Substitutions in a minibinder against a PadR transcription regulator

The target is the transcription regulator PadR N-terminal domain-containing protein from Micrococcales.

Target sequence: MTQSEMREPTMLVLTSLAGGRKHGYALMADAAELSGGRVQLKVGTLYAALDRLVEQGLIVVAGDEVGDGRNRRYFEVTAEGIDELRATASRLEANAAAARARISEWRPRGIAGQVQFGGVS

Starting binder sequence: SEEERERRKQKMLEQFRDLGGNFLDVMKDDPAKALRDIRKEILDEFEDYPESDRRELKRRVDAIVDGAIGDPGADLDKVLEQLLAVIGEKL

Predicted structure:
């Protein structure tokens, strides 16, 4: 039940980085675009996702970290991150296929479901 | 502990500094939009705070952002640091 909280935001961050290394603002913008506006990352959510991905070895900090007060921190996906994204995409495709199969079995309550495919009309 | 709270506060301030700098860099041709976007992110982060704190935060953040938008000579790095100081008082 609580397993689903940060999963989509984290996947969108990985997906965005698969298209090229980016800094935080670009990641927020791309996640919103990739999700059709459904996911608008907040600062805390973005950096929590980035911290988890770095800790798991799925992304690295690619930018300059020199403490001149104007560092641009960029993130880059690793080969392990691509592998994980590919596995995640495969699981989502399987879930989507299962959902569509069961949707095709669904009938609206009442008369509509008994008319639609029986060739009775 | 209080040391852990201070460490978490400084981490949050660094995250806001990083993101705010990114906003200003990417939108240097439209700094008013960058400042409005930074304002939105700040206010969203404190949405669960008591209403009186959120109103005070909004008043101070609005004053800084609106002042900077109205000043063609504003030093946007200083504006960002002003915003971070306000955030730090609430963290």
């Amino acid at each position: 039940m609580t397993q689903s909280e940060m999963r989509e935001p984290t996947m969108l961050v990985l997906t965005s980085l698969a298209g090229g290394r980016k800094h935080g603002y670009a990641l927020m913008a791309d996640a919103a675009e990739l999700s059709g506006g459904r996911v608008q990352l907040k600062v805390g959510t973005l950096y929590a996702a980035l911290d988890r991905l770095v800790e798991q070895g799925l992304i690295v900090v690619a930018g300059d970290e020199v403490g001149d007060g104007r560092n641009r921190r960029y993130f880059e996906v690793t080969a392990e991150g691509i592998d994980e994204l590919r596995a995640t995409a495969s699981r989502l495709e399987a879930n989507a296929a299962a959902a569509r199969a069961r949707i095709s079995e669904w009938r609206p309550r009442g008369i509509a479901g008994q008319v639609q495919f029986g060739g009775v009309s | 502990s209080e040391e852990e709270r201070e460490r978490r506060k400084q981490k949050m301030l660094e995250q806001f500094r990083d993101l705010g700098g990114n906003f200003l860099d990417v939108m240097k041709d439209d700094p008013a939009k960058a400042l409005r976007d930074i304002r939105k992110e700040i206010l969203d982060e404190f949405e669960d705070y008591p209403e009186s704190d959120r109103r005070e935060l909004k008043r101070r953040v609005d004053a800084i952002v609106d002042g900077a938008i109205g000043d063609p000579g504003a030093d946007l790095d200083k504006v960002l640091e002003q915003l971070l100081a306000v955030i730090g008082e609430k963290l």

Every complex described here is a model, and every binding outcome is predicted from those models rather than measured.

1. Problem: Does L19A/E47L sacrifice binding strength relative to the starting design, the first incumbent? Solution: Yes, predicted strength is sacrificed. The mutant shortens Leu19 in the binder's first helix and removes the charge of its loop residue Glu47. Neither design docks convincingly, so contacts cannot explain the loss, and neither substitution can be blamed alone.

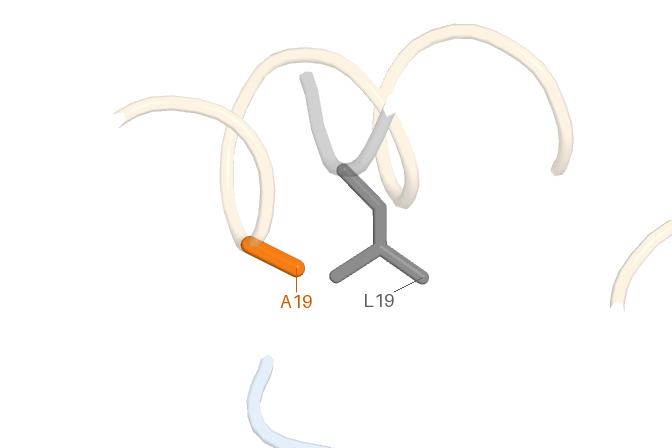
L19A is shown with the old binder laid onto the new pose, the old side chain gray and the new one orange, with no target residue (otherwise blue) near enough to draw. The close-ups each come from a single predicted structure, whose polar contacts are dashed; the text goes by what most predictions agree on, which may be fewer bonds.

2. Problem: Rank L19I against the incumbent: which binds the target more strongly? Solution: The mutant is predicted to be far stronger and becomes the incumbent. With Leu19 the binder has no reliable placement, whereas Ile19 settles against the target's Gly24, Tyr25, Met28 and Val43. The two side chains are equal in size and similarly hydrophobic, so isoleucine's branch near the backbone probably fits this patch better.

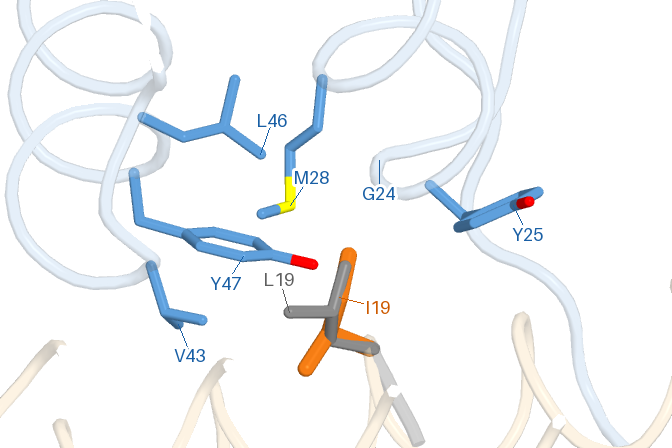
L19I is shown with target residues Gly24, Tyr25, Met28, Val43, Leu46 and Tyr47.

3. Problem: Would D25Q be a step backward for this binder? Solution: Yes, modelled binding worsens. Asp25, in the binder's first helix, forms salt bridges with the target's Arg70 and Arg72, despite lying near the target's like-charged Asp68. Neutral Gln25 still touches Arg72 but makes neither bridge. The lost attraction seems to outweigh any relief from repulsion, and Asp25 stays.

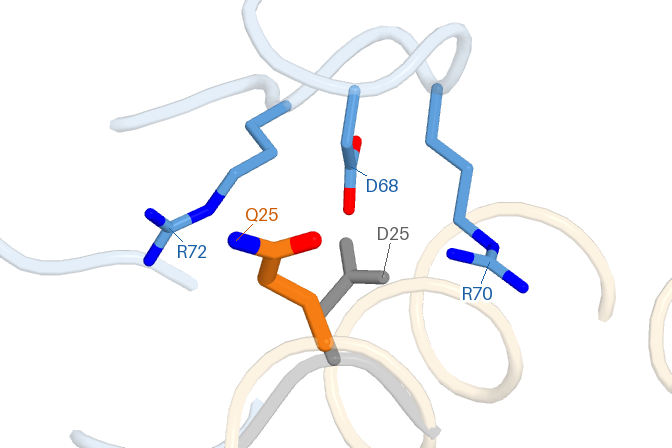
D25Q is shown with target residues Asp68, Arg70 and Arg72.

4. Problem: True or false: relative to the incumbent, V26N would favor binding. Solution: False; it is predicted to disfavor binding heavily. Val26 in the binder's first helix rests against the target's Tyr25, and with Asn26 the complex has no dependable arrangement. Asparagine's flat amide may be a poor replacement for valine's compact, branched shape beside the ring.

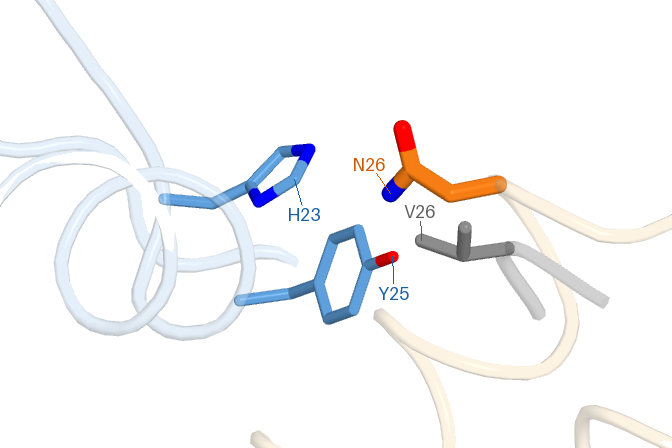
V26N is shown with target residues His23 and Tyr25.

5. Problem: What happens to binding if we go with E45D? Solution: Predicted binding gets weaker. Glu45, in the binder's second helix, hydrogen-bonds to the backbone of the target's Val43 and Gly44, while the Asp45 mutant cannot be placed with confidence. Aspartate keeps the charge but is one carbon shorter, which suggests that reach matters here.

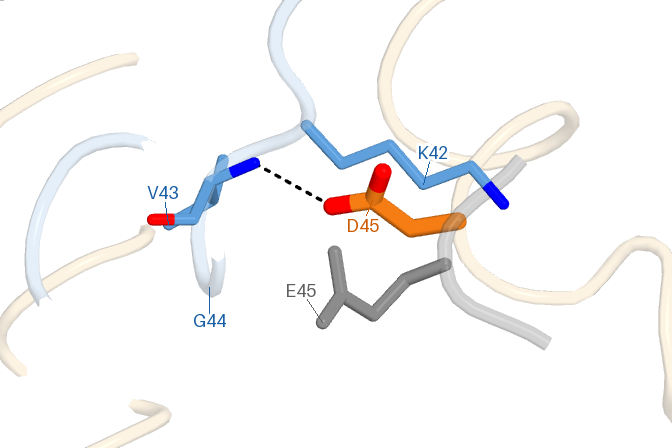
E45D is shown with target residues Lys42, Val43 and Gly44.

6. Problem: What does N22E/E47N do to affinity for the target? Solution: It reduces the computed affinity. The binder's Asn22, on the first helix, touches the target's His23 and Tyr25 and hydrogen-bonds to its backbone at Gly24 and Tyr25. The binder's Glu47 leans on the target's Lys42 and forms a salt bridge with it. The mutant lacks a settled pose, and either the longer, charged Glu22 or the neutral Asn47 could be responsible.

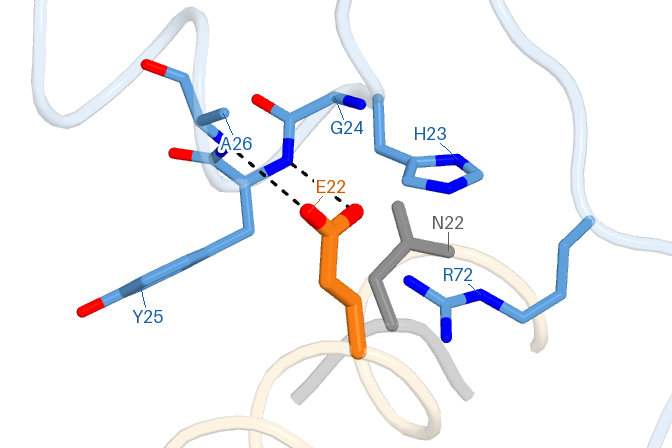
N22E is shown with target residues His23, Gly24, Tyr25, Ala26 and Arg72.

7. Problem: Does E45K sacrifice binding strength? Solution: Yes, a great deal of predicted strength is lost. The binder's Glu45 accepts hydrogen bonds from the target backbone at Val43 and Gly44, and with Lys45 no trustworthy pose emerges. Lysine's positively charged tip cannot accept such bonds, and it may also be repelled by the target's nearby Lys42.

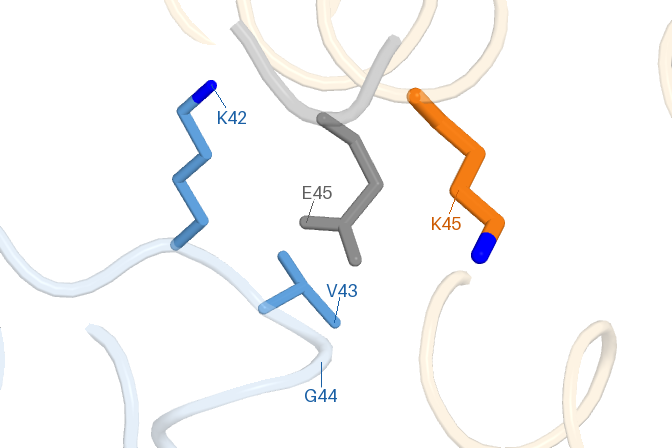
E45K is shown with target residues Lys42, Val43 and Gly44.

8. Problem: Rank K11R/D25Q against the incumbent: which binds more strongly? Solution: The incumbent does, by a wide predicted margin. Its first helix makes salt bridges from Lys11 to the target's Asp51 and from Asp25 to the target's Arg70 and Arg72, whereas the mutant's placement is uncertain. D25Q alone costs less, so the bulkier Arg11 probably adds to the damage despite keeping the charge, although K11R is not tested alone.

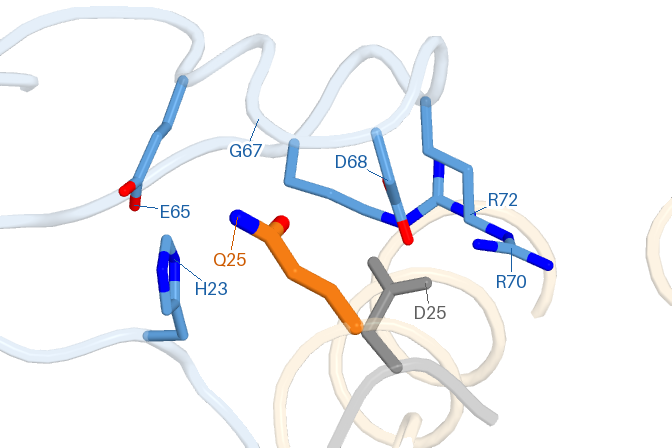
D25Q is shown with target residues including Asp68, Arg70 and Arg72.

9. Problem: Would I19D be a step backward for this binder? Solution: Yes, predicted binding worsens sharply. The binder's Ile19 covers the target's Gly24, Tyr25, Met28 and Val43, and the Asp19 mutant finds no convincing fit. Burying a carboxylate on this largely nonpolar patch would probably strip away its water without supplying a partner for the charge.

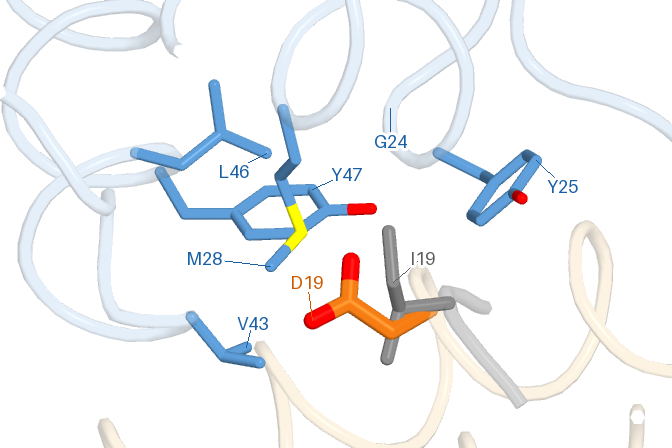
I19D is laid onto the incumbent's pose beside target residues including Gly24, Tyr25, Met28 and Val43.

10. Problem: True or false: relative to the incumbent, F23D would favor binding. Solution: False; it is expected to disfavor binding severely. Phe23, on the binder's first helix, lies against the target's Tyr25, and with Asp23 the docking becomes unreliable. The likely cost is trading a nonpolar contact for a charge next to the aromatic ring.

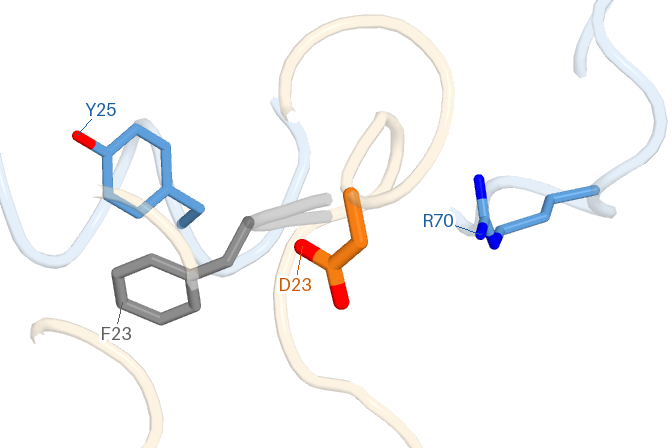
F23D is laid onto the incumbent's pose beside target residues Tyr25 and Arg70.

11. Problem: What happens to binding if we go with V26M? Solution: Modelled binding gets weaker. The binder's Met26 touches the target's Tyr25, as Val26 does, but other contacts disappear. The binder's Leu24 and Asp25 stop packing against the target's Arg70 and Arg72, respectively, and the binder's Asp77 loses its salt bridge to that same Arg70. The longer side chain may nudge the binder away from the arginines.

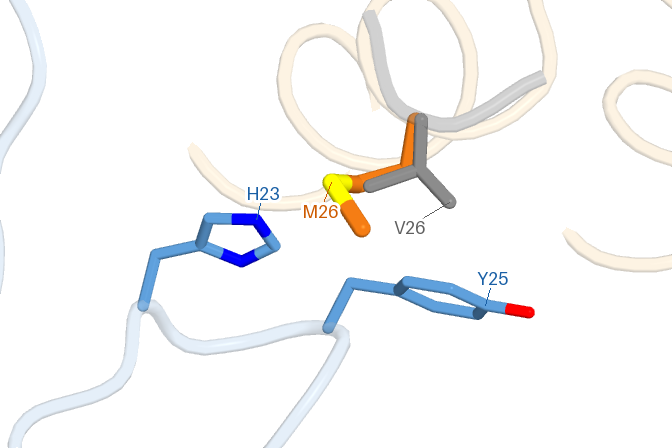
V26M is shown with target residues His23 and Tyr25.

12. Problem: What does F23V do to affinity for the target? Solution: It raises predicted affinity greatly, and joins L19I in the incumbent. Like Phe23, the binder's Val23 contacts the target's Tyr25. The binder's Asp37 gains a hydrogen bond to that tyrosine, and its Ile19 trades the target's Met28 for Tyr47. Meanwhile the binder's Asp25 loses its bridge to target Arg70, and binder Val26 loses touch with target Tyr25. A smaller nonpolar residue may let the helices seat better, though these mixed changes do not fully explain so large a gain.

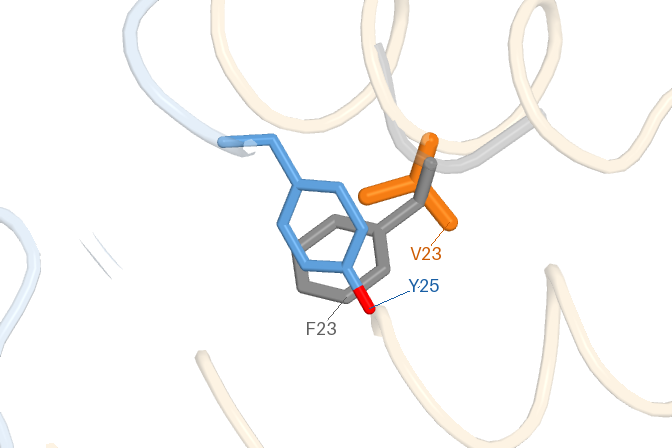
F23V is shown with target residue Tyr25.

13. Problem: Does Q15F sacrifice binding strength? Solution: Yes, computed strength falls steeply. Gln15, on the binder's first helix, rests on the target's Tyr47; Phe15 also reaches the target's Tyr25, Met28 and Val43, and the pose shifts. Binder residues Lys11 and Glu14 now meet target Tyr47, and binder Met12 meets target Val43. However, the binder's Phe16 and Ile19 both leave that valine, and Ile19 also leaves target Gly24. The new ring appears to displace packing worth more than it adds.

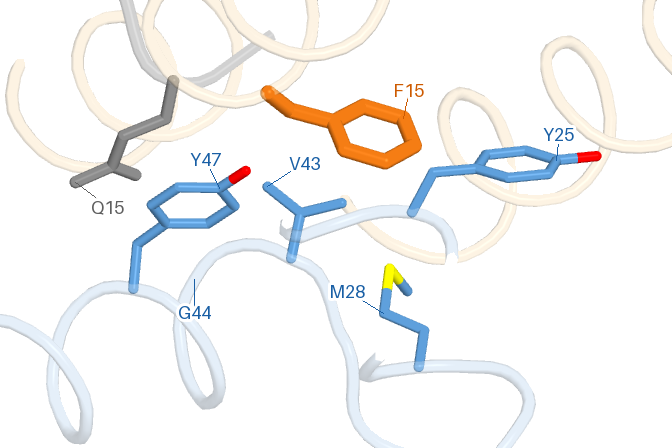
Q15F is shown with target residues Tyr25, Met28, Val43, Gly44 and Tyr47.

14. Problem: Rank D37E/E41I against the incumbent: which binds more strongly? Solution: The mutant is predicted to be stronger, and both substitutions are carried forward. On the binder's second helix, Glu37 keeps Asp37's hydrogen bond to the target's Tyr25 and adds packing against it. The binder's Glu41 only grazes the target's Met28, Leu41 and Val43, whereas its replacement, Ile41, sits against the same tyrosine. Binder residues Ile19, Val26 and Glu45 also gain packing with target Met28, Tyr25 and Val43, respectively. Fuller enclosure of the ring plausibly helps, but the credit cannot be divided between the substitutions.

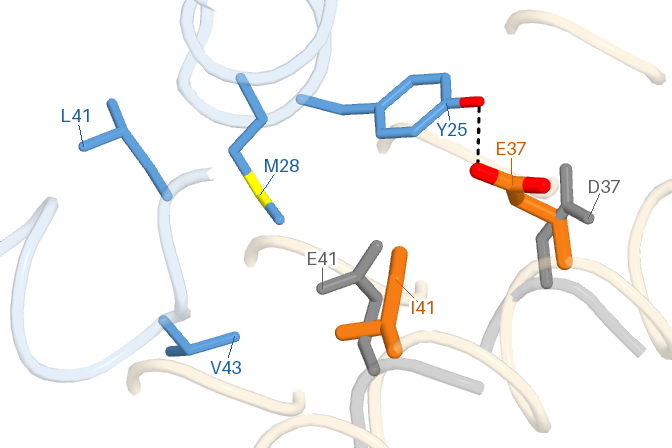
D37E/E41I is shown with target residues Tyr25, Met28, Leu41 and Val43.

15. Problem: Would M12T be a step backward for this binder? Solution: No, the prediction is more like standing still. Met12, on the binder's first helix, merely brushes the target's Gly44, and Thr12 makes no consistent contact. There seems to be little to lose here, and the incumbent remains.

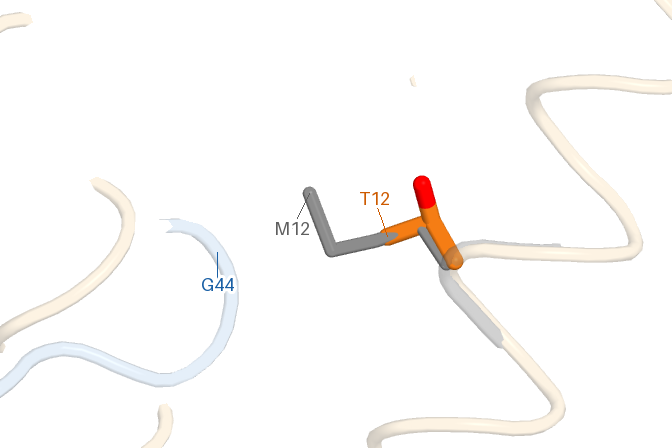
M12T is shown with target residue Gly44.

16. Problem: True or false: relative to the incumbent, V26T would favor binding. Solution: False; predicted binding is essentially unaffected, so the binder keeps Val26. Both valine and threonine touch the target's Tyr25. Threonine is polar but shares valine's short, branched outline, which asparagine and methionine lack, so shape seems to count for more than hydrophobicity at this position.

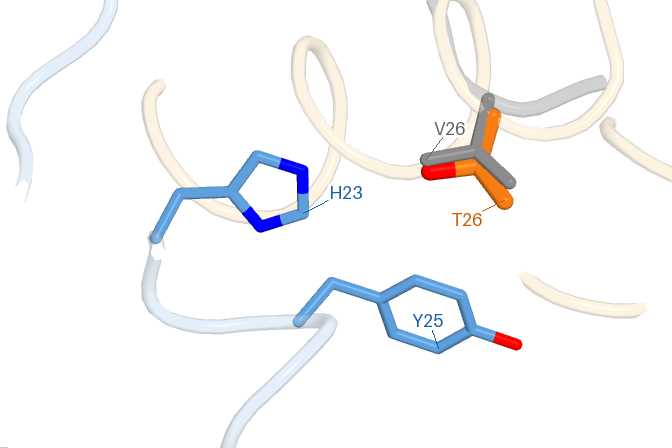
V26T is shown with target residues His23 and Tyr25.

17. Problem: What happens to binding if we go with I19S? Solution: Binding is predicted to get much weaker. The incumbent's Ile19 nestles among the target's Gly24, Met28, Val43 and Tyr47, while the Ser19 mutant has no well-defined placement. Small, polar serine probably leaves the patch unfilled, suggesting that this position needs nonpolar bulk as well as an absence of charge.

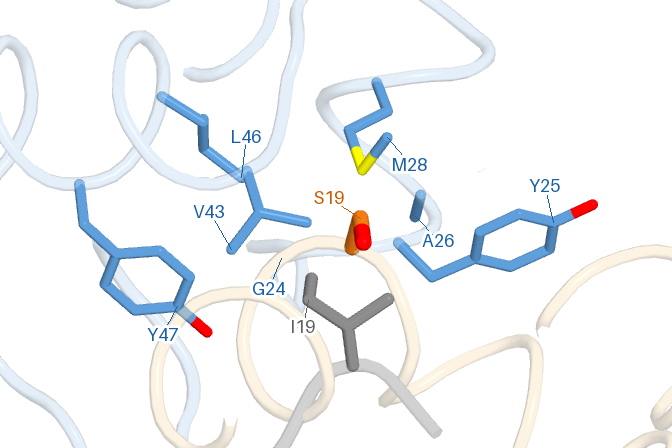
I19S is laid onto the incumbent's pose beside target residues including Gly24, Met28, Val43 and Tyr47.

18. Problem: What does N22S do to affinity for the target? Solution: It reduces the expected affinity. The binder's Ser22 still touches the target's His23 and Tyr25, but lacks Asn22's hydrogen bonds to the target backbone at Gly24 and Tyr25. Serine's hydroxyl presumably cannot reach as far as the amide does.

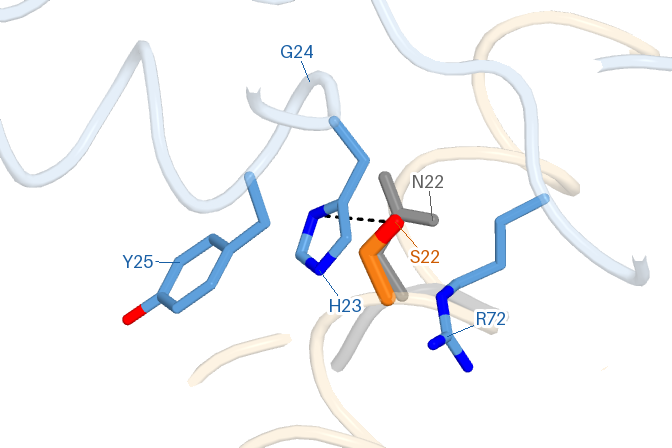
N22S is shown with target residues His23, Gly24, Tyr25 and Arg72.

19. Problem: Does L24W sacrifice binding strength? Solution: No, predicted strength is roughly preserved, and the incumbent stays. Leu24, on the binder's first helix, only skims the target's Arg70, while Trp24 lies against it. Aromatic rings often pair well with arginine, but this added contact brings no evident benefit.

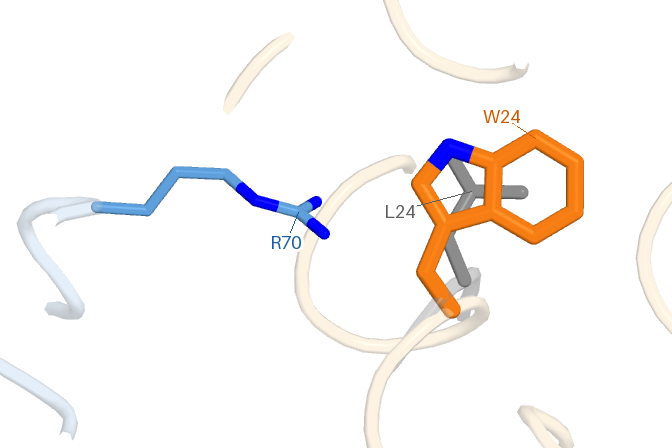
L24W is shown with target residue Arg70.

The best design overall carries L19I/F23V/D37E/E41I. It has a confidently modelled interface and is predicted to bind far better than the starting design.

Final binder sequence: SEEERERRKQKMLEQFRDIGGNVLDVMKDDPAKALREIRKIILDEFEDYPESDRRELKRRVDAIVDGAIGDPGADLDKVLEQLLAVIGEKL

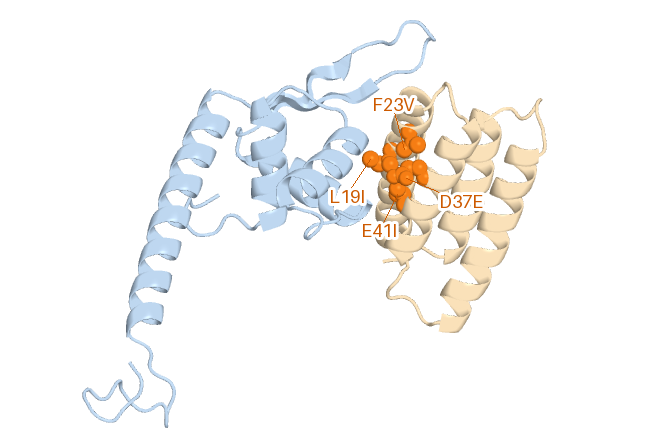
The whole final complex is shown with the target pale blue, the binder pale orange and the side chains that differ from the start as orange spheres.

The predictions favor a binder that fits closely around the target's Tyr25 and covers the neighboring patch of Gly24, Met28, Val43 and Tyr47. On the binder's first helix, that means compact, branched side chains: isoleucine at 19, valine at 23, and valine or threonine at 26. The binder's Met27, with Glu37 and Ile41 from its second helix, completes the packing around target Tyr25, though the last two are tested only as a pair. Nearby, binder Phe16 meets target Val43, and binder Gln15 and Asp18 meet target Tyr47.

Around this core, the models favor polar groups with suitable reach and charge. The binder's Asn22 and Glu45 hydrogen-bond to the target backbone, and shorter replacements fare worse. Salt bridges join binder Lys11 to target Asp51, binder Asp25 to target Arg70 and Arg72, binder Asp77 to target Arg70, and binder Glu47 and Asp48 to target Lys42.

Binder positions 12 and 24 tolerate the one substitution tried at each. Elsewhere on the binder, the predictions argue against leucine, serine or aspartate at 19, phenylalanine or aspartate at 23, asparagine or methionine at 26, loss of the charge at 25 and its reversal at 45. They also disfavor phenylalanine at 15, where extra contacts come with a shifted pose and the loss of existing packing.